The target was a DUF4259 domain-containing protein from Pirellulaceae, possibly a single domain of it.

Target sequence: MGAWGYEIFDNDTACDWLDSLTVCDDLSWIETTLETSINAEDHLDVDQASEALAACEAIAHLRGRPGLHEASLDQLNRWVDRHKHLNTDHLVPLATQALARITSDDCQLKQQWQQTDQFEQWVATVEDVGRRIV

Starting antibody Fv, numbered sequentially along each chain: VH: QVQLLESGGGLVQPGRSLRLSCAASGFTLDRRSMHWVRQPPGKGLEWVSGSWPYGSPTVYADSVKGRFTISRDSAKNSLHLQMNSLRVEDTALYYCAKLKRKISGGGLLIRFFDIWGQGTMVTVSS VL: AIRMTQSPSSLSASVGDRVTITCRASQSVYKDLNWYQQKPGKAPNLLIYAASSLQSGVPSRFSGSGSGTDFTLTISSLQPEDFATYYCQQVDRVPYTFGGGTKVEIK

In silico complex, binder last:
């Protein structure tokens, strides 16, 4: 996986996900992303988890609570500005369930970070977005 | 070792159909933004269509909208372009291309085509 | 769709010359503008992304500038391998339109 840090958009998968969001006119890409992670059988793979984290950050932006490191994401901010009128209440329980899968022992992204000296920073990143979506 | 290989071009009469294929090797298309770009002989590049992964929308240039359909085949790791109601002005070399995306310092999403095939020639004439 | 007007359509220049190519967008594309080089029989290669950022491996004689609607590609001292066709492309929003191209020829 092309990753250069532990922040939510510090990887190719999250950046690809954002590009896909920018061509959507509704919340369906966010919804599909979260549902895919919730319904993943056996394990949650690195790409699914990375996309779900990006979706959680998009929700945090839509709800007026962008992360410190993500607040300058220009295309995300433009997309959010166009869609902040949409009701996001149904996304909160989806994101909460997805984050539960991401922090579980069957998540391969978590397993990869556990093998590094940056695991605690990654956990803090996941917990931070979780606080910002509620 | 990353390659895109187009096929399916040829000579066809106006009003007919062709289906182009683009086989990817060295990476999977599933999570990639994949596009068709064409170039009429002796002329410039024209973006034709794009496909974003996982049920995201497909998008078309106005000149082909309603006539062309972009699609993917995950089992074959291939991108396709169904071209219906072909016109003489559709004559071009058709490239398959992968869109690279990254976030730069300052939060800008950068997009550019980093991998191109060699193209497959479509000639529409009576 | 955003129209991209590129000028000149062709130019003749000598090795060592300074070459300037312009690209104008019909609407602001912010800094979401790429420049590609294409040699005969080959696919385009990226030179510049984000209006002014040089792609890895591209010689420093290439530079880009501009934002909004007006953009410029400059080759500070033309080399024999730079005789090619150059295209701008906006990537602010779909459809991702290209300029008409500028053919740079040896003279």
């Amino acid at each position: 996986m092309g990753a250069w840090g532990y922040e939510i958009f510090d990887n190719d998968t999250a950046c690809d996900w954002l590009d896909s969001l920018t061509v959507c006119d509704d919340l369906s890409w966010i919804e599909t992303t979260l549902e895919t992670s919730i319904n993943a059988e056996d394990h949650l793979d690195v790409d699914q988890a990375s996309e779900a984290l990006a979706a959680c950050e998009a929700i945090a932006h839509l709800r007026g609570r962008p992360g410190l490191h993500e607040a300058s994401l220009d295309q995300l901010n433009r997309w959010v500005d166009r869609h902040k009128h949409l009701n996001t209440d149904h996304l909160v329980p989806l994101a909460t369930q997805a984050l539960a899968r991401i922090t579980s022992d069957d998540c391969q992204l978590k397993q990869q970070w556990q093998q590094t000296d940056q695991f605690e920073q990654w956990v803090a990143t996941v917990e931070d977005v979780g606080r910002r979506i509620v | 070792q990353v390659q895109l290989l187009e096929s399916g071009g040829g000579l066809v009469q106006p009003g007919r159909s062709l289906r182009l294929s683009c086989a990817a090797s060295g990476f999977t298309l599933d999570r990639r933004s994949m596009h068709w770009v064409r170039q009429p002989p002796g002329k410039g590049l024209e973006w034709v269509s794009g496909s974003w992964p996982y049920g995201s929308p497909t998008v078309y240039a106005d000149s082909v909208k309603g006539r062309f359909t972009i699609s993917r085949d995950s089992a074959k790791n291939s991108l396709h372009l169904q071209m219906n109601s072909l016109r003489v002005e559709d004559t071009a070399l058709y490239y398959c291309a992968k869109l690279k995306r990254k976030i730069s310092g300052g939060g800008l999403l950068i997009r550019f085509f980093d991998i191109w095939g060699q193209g497959t020639m479509v000639t529409v004439s009576s | 769709a955003i129209r991209m007007t590129q000028s000149p359509s062709s130019l003749s220049a000598s090795v060592g010359d300074r070459v300037t190519i312009t690209c104008r967008a019909s609407q602001s594309v912010y800094k979401d503008l790429n420049w590609y080089q294409q040699k005969p029989g080959k696919a385009p290669n990226l030179l510049i992304y984000a209006a002014s950022s040089l792609q890895s491996g591209v010689p420093s004689r290439f530079s880009g500038s501009g934002s909004g609607t007006d953009f410029t590609l400059t080759i500070s001292s033309l080399q024999p391998e730079d005789f090619a066709t150059y295209y701008c492309q906006q990537v602010d929003r779909v459809p991702y339109t290209f300029g008409g191209g500028t053919k740079v020829e040896i003279k």

All structures and binding outcomes described here were computed, and none was measured.

The first round changed P to V at heavy-chain position 53, in CDR-H2. The starting design had no reliable pose on the target, so no contacts could be assigned to the proline. The substitution was predicted to enhance affinity greatly, and the variant became the parent. V53 packed against target D16, a helical residue. Valine may have fitted this surface better or freed the loop from the backbone constraint of proline.

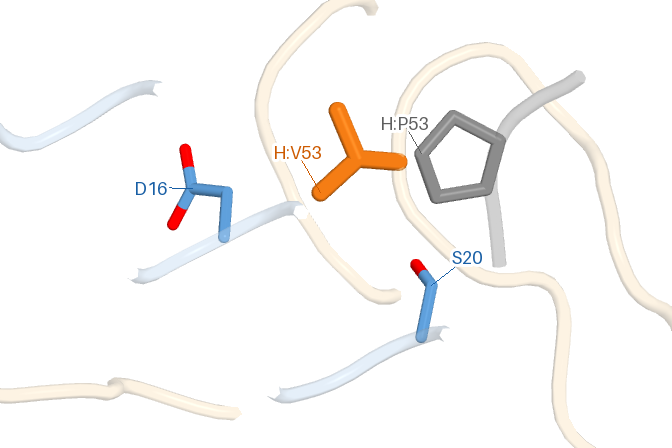
P to V at heavy-chain position 53, with the old side chain in gray, the new one in orange and target D16 and S20 in blue. Dashes in these pictures mark polar contacts in a single prediction; the discussion ignores those that don't recur across predictions.

The second round replaced Y with D at heavy-chain position 54, where the CDR-H2 tyrosine only grazed target D47. The modelled interface was much less stable than the parent's, and Y54 was kept. The variant could not be placed on the target with confidence. So small a contact hardly accounted for the loss, which more likely came from bringing a negative charge close to an acidic surface.

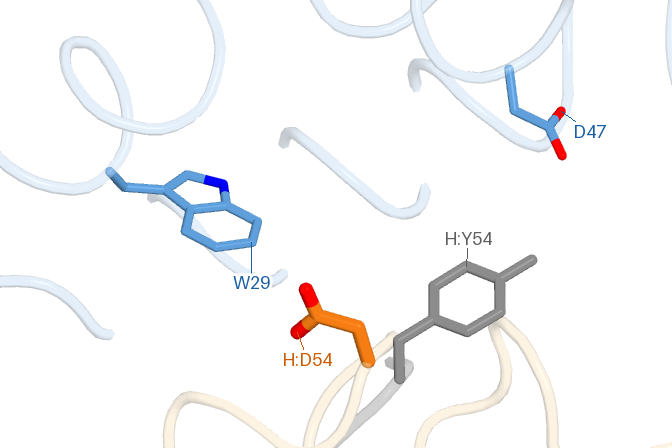
Y to D at heavy-chain position 54, shown with target W29 and D47.

The third round changed Y to F at light-chain position 30, in CDR-L1. The tyrosine lay against target R78. The variant was predicted to perform on par with the parent and was not carried forward. F30 packed on R78 as well, which suggested that the hydroxyl was dispensable and that either aromatic ring could provide a face for the arginine.

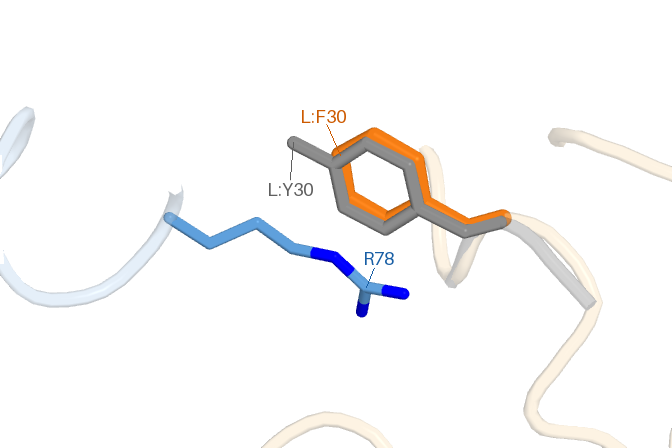
Y to F at light-chain position 30, shown with target R78.

In the fourth round, the replacement was L to D at heavy-chain position 109, in CDR-H3. The leucine packed against target L18, D19 and Q75, and its backbone hydrogen-bonded to Q75. The predicted complex was far looser than with the parent, so L109 stayed. D109 still touched Q75 and formed a hydrogen bond to its backbone, but no longer packed on L18 or D19. Heavy-chain R31 and R101 both lost their salt bridges to target D16, and new packing elsewhere, including heavy-chain I103 on target L73, did not compensate. A carboxylate was probably ill suited to a site bordered by a leucine and another acid.

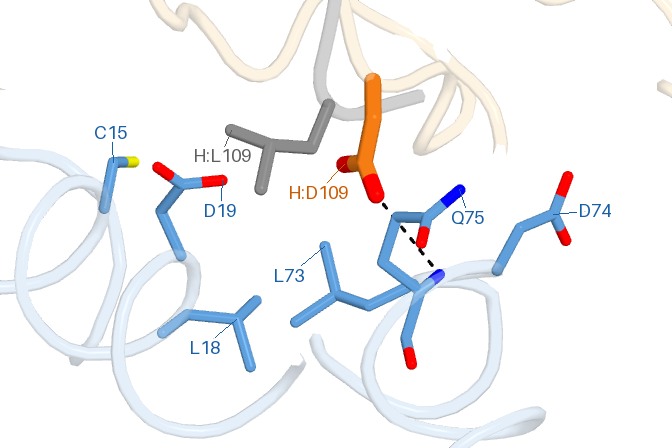
L to D at heavy-chain position 109, shown with target C15, L18, D19, L73, D74 and Q75.

The fifth round changed L to W at heavy-chain position 108, where the CDR-H3 leucine rested on target D74. Predicted binding deteriorated relative to the parent, and the replacement was dropped. W108 packed on the same aspartate and gained no other partner. The contacts did not explain the decline, although extra hydrophobic bulk may have been unfavorable beside a charged group.

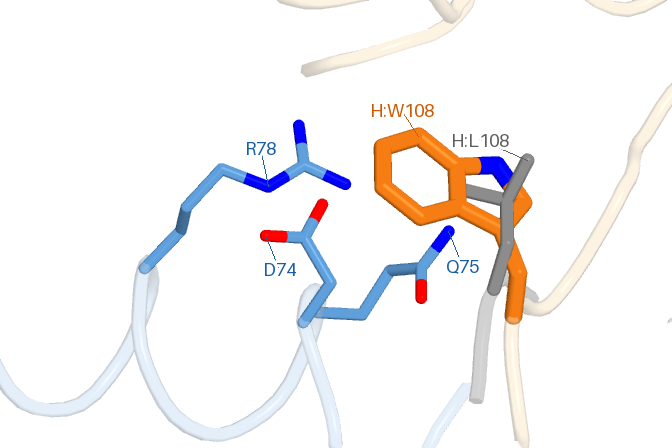
L to W at heavy-chain position 108, shown with target D74, Q75 and R78.

The sixth round replaced S with W at heavy-chain position 56, in CDR-H2. The serine made only marginal contact with target S20 and W29. The substitution sharply reduced predicted affinity, leaving the parent unchanged. W56 packed on target C24 and W29, and heavy-chain Y54 gained a hydrogen bond to target E51. However, heavy-chain P57 lost its packing on target S20 and W29 while gaining V23, and heavy-chain R31 exchanged its salt bridge with target D16 for packing on D47. The large ring appeared to win its contacts by displacing its neighbors.

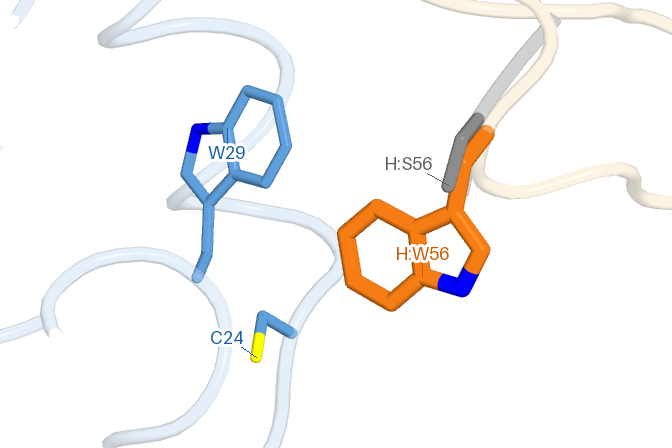
S to W at heavy-chain position 56, shown with target C24 and W29.

The seventh round changed V to D at heavy-chain position 59, a CDR-H2 residue that packed against target V23. The interface was computed to be much less stable, and V59 was retained. No dependable pose emerged for the variant. Two valines make a purely hydrophobic contact, and an aspartate there would probably have had to shed water without gaining a polar partner.

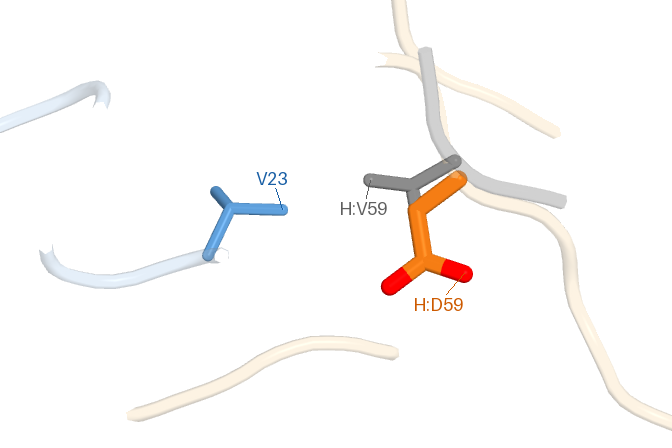
V to D at heavy-chain position 59, shown with target V23.

In the eighth round, the replacement was L to S at heavy-chain position 108, the leucine lying against target D74. The variant was predicted to perform far better than the parent and took its place, carrying both V53 and S108. The serine formed a hydrogen bond to D74, where leucine and tryptophan had only packed. Taken together, the three residues suggested that this aspartate was better served by a small hydrogen-bond donor than by hydrophobic cover.

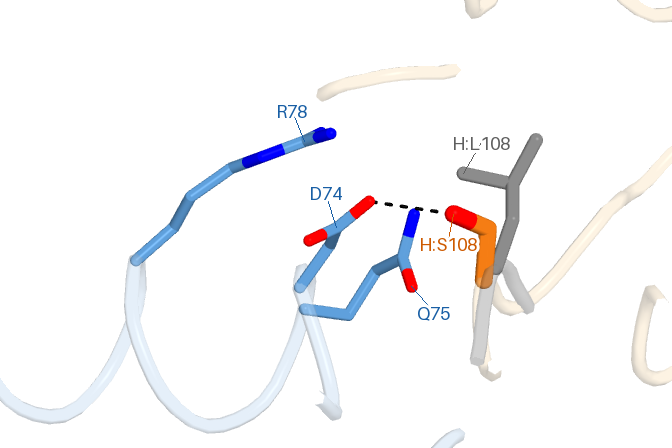
L to S at heavy-chain position 108, shown with target D74, Q75 and R78.

The ninth round changed Y to Q at light-chain position 30, where the ring packed on target R78. The modelled complex was much looser than with the parent, and Y30 was kept. Q30 scarcely reached R78. The hydrogen bond from heavy-chain S108 to target D74 also disappeared, as did the packing of heavy-chain P57 on target W29. Since phenylalanine had been tolerated, the aromatic ring was the likely requirement, perhaps for a cation–π interaction with the arginine.

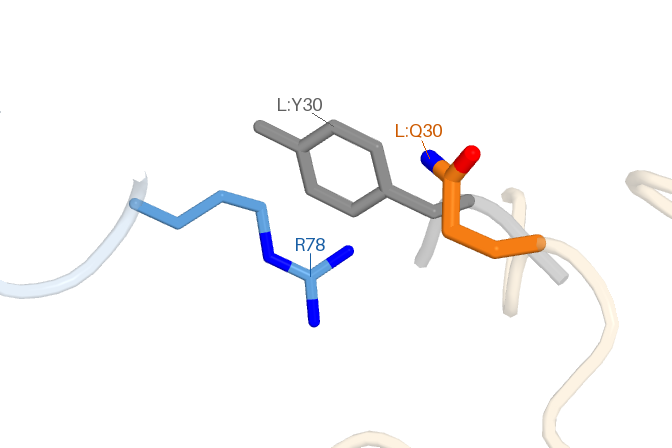
Y to Q at light-chain position 30, shown with target R78.

The tenth round replaced D with W at light-chain position 92, in CDR-L3. The aspartate formed a salt bridge with target R78. Predicted binding fell far below that of the parent, and the replacement was discarded. The variant's position on the target was uncertain. Although R78 accepted a ring at light-chain position 30, it apparently needed a countercharge here, and the bulk of tryptophan may have added to the cost.

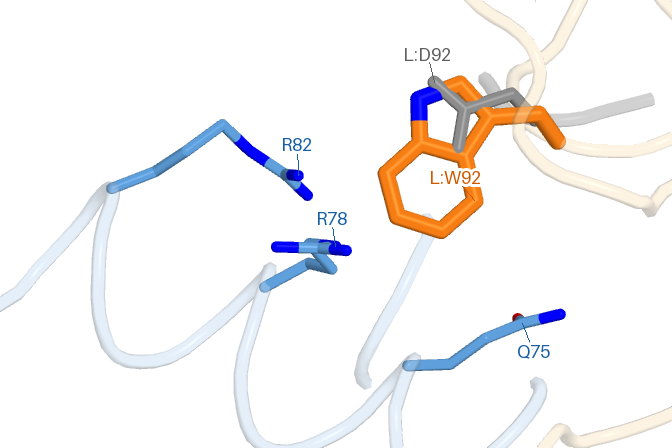
D to W at light-chain position 92, shown with target Q75, R78 and R82.

The eleventh round changed P to V at heavy-chain position 57, in CDR-H2. The proline packed against target S20, V23 and W29. The substitution was predicted to be roughly neutral for affinity, so the parent kept P57. V57 held on to S20 and V23 and touched C24 instead of W29. Meanwhile, heavy-chain S56 took up the packing on target W29 and hydrogen-bonded to S20. These exchanges seemed to balance, implying that either compact, nonpolar residue could serve.

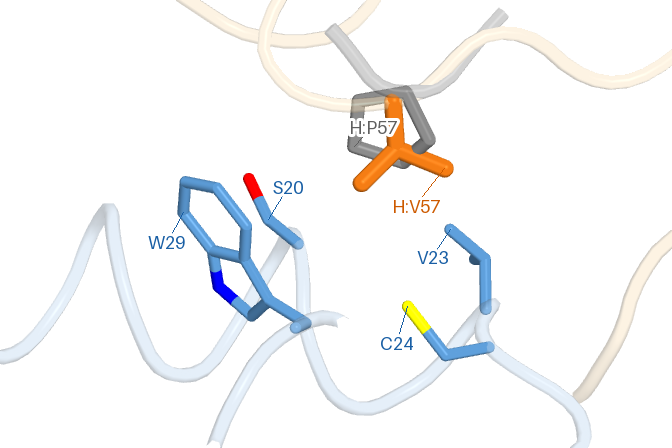
P to V at heavy-chain position 57, shown with target S20, V23, C24 and W29.

In the twelfth round, the replacement was I to L at heavy-chain position 103, where the CDR-H3 isoleucine packed on target C15. The modelled interface was more stable than the parent's, and the variant became the new parent, with L103 alongside V53 and S108. The leucine retained C15 and also reached L73, in a target loop, although heavy-chain R101 lost its packing on target D16. Leucine branches farther from the backbone than isoleucine, which probably let it span both hydrophobic residues with no increase in size.

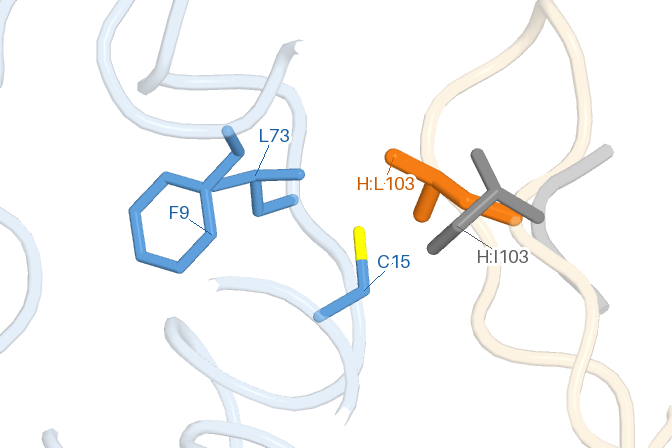
I to L at heavy-chain position 103, shown with target F9, C15 and L73.

The thirteenth round changed R to E at heavy-chain position 101, in CDR-H3. The arginine formed salt bridges with target D12 and D16, hydrogen-bonded to the D12 backbone and packed on C15 and D19. The variant was predicted to perform far worse than the parent, and R101 was retained. It yielded no convincing binding pose. Reversing the charge beside three aspartates presumably turned attraction into repulsion.

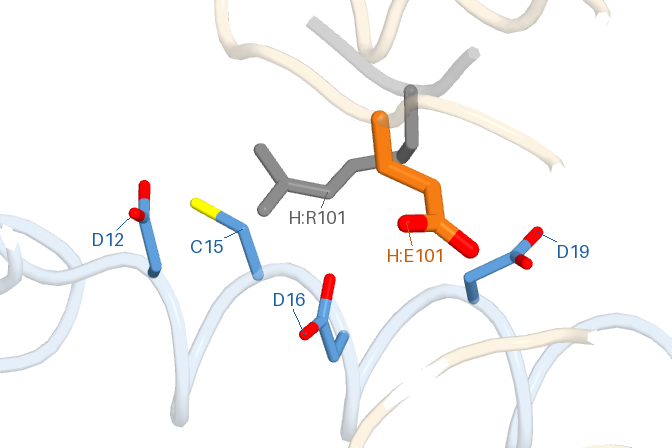
R to E at heavy-chain position 101, shown with target D12, C15, D16 and D19.

The fourteenth round replaced R with H at heavy-chain position 101, where the arginine bridged target D12 and D16 and lay against C15 and D19. The complex was expected to be much looser than with the parent, and the replacement was not adopted. H101 hydrogen-bonded to D16 and packed on D16 and D19, but made no salt bridge and lost D12 and C15. Heavy-chain P57 also shifted from target W29 to C24. Histidine is shorter than arginine and mostly uncharged at neutral pH, so this result and the glutamate one both pointed to a need for reach and positive charge.

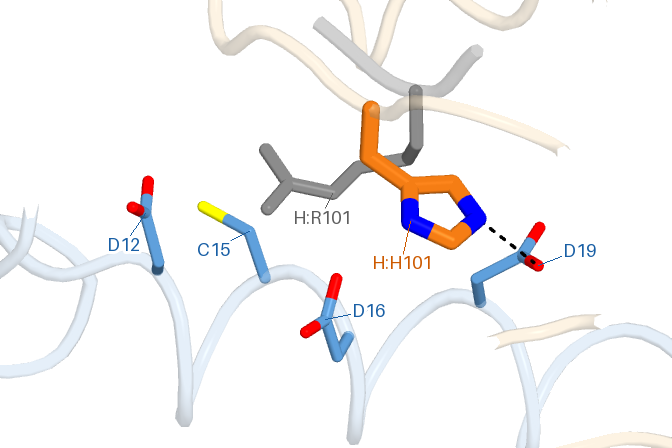
R to H at heavy-chain position 101, shown with target D12, C15, D16 and D19.

The best design overall came from the twelfth round and carried three heavy-chain replacements: P to V at position 53, I to L at position 103 and L to S at position 108. It was predicted to bind far better than the starting design, and its interface was modelled with confidence.

Final antibody Fv: VH: QVQLLESGGGLVQPGRSLRLSCAASGFTLDRRSMHWVRQPPGKGLEWVSGSWVYGSPTVYADSVKGRFTISRDSAKNSLHLQMNSLRVEDTALYYCAKLKRKLSGGGSLIRFFDIWGQGTMVTVSS VL: AIRMTQSPSSLSASVGDRVTITCRASQSVYKDLNWYQQKPGKAPNLLIYAASSLQSGVPSRFSGSGSGTDFTLTISSLQPEDFATYYCQQVDRVPYTFGGGTKVEIK

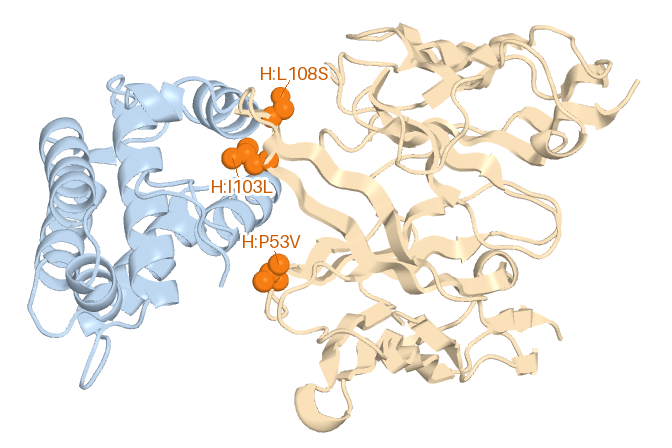
The final complex, with the target in pale blue, the binder in pale orange and the side chains that differ from the start as orange spheres.

The predictions favored a binder that met the target's aspartates with positive charges and hydrogen-bond donors. Heavy-chain R101 paired with target D12 and D16, and a small hydroxyl side chain at heavy-chain position 108 suited target D74, which also formed a backbone hydrogen bond with heavy-chain G107. Heavy-chain R111 and W52 engaged target D19, and heavy-chain R31 paired with target D47, although these three were never varied. Target R78 called for the opposite chemistry, with an acid at light-chain position 92, an aromatic ring at light-chain position 30 and a further salt bridge from light-chain D32.

Between these polar contacts, the predictions favored aliphatic side chains of modest size. These were heavy-chain V53 on target D16, L103 on target C15 and L73, L109 on target L18, D19 and Q75, V59 on target V23, and proline or valine at position 57 on target S20 and V23. They disfavored acids at heavy-chain positions 54, 59, 101 and 109, tryptophan at heavy-chain positions 56 and 108 or light-chain position 92, and polar stand-ins that gave up the charge of heavy-chain R101 or the ring of light-chain Y30.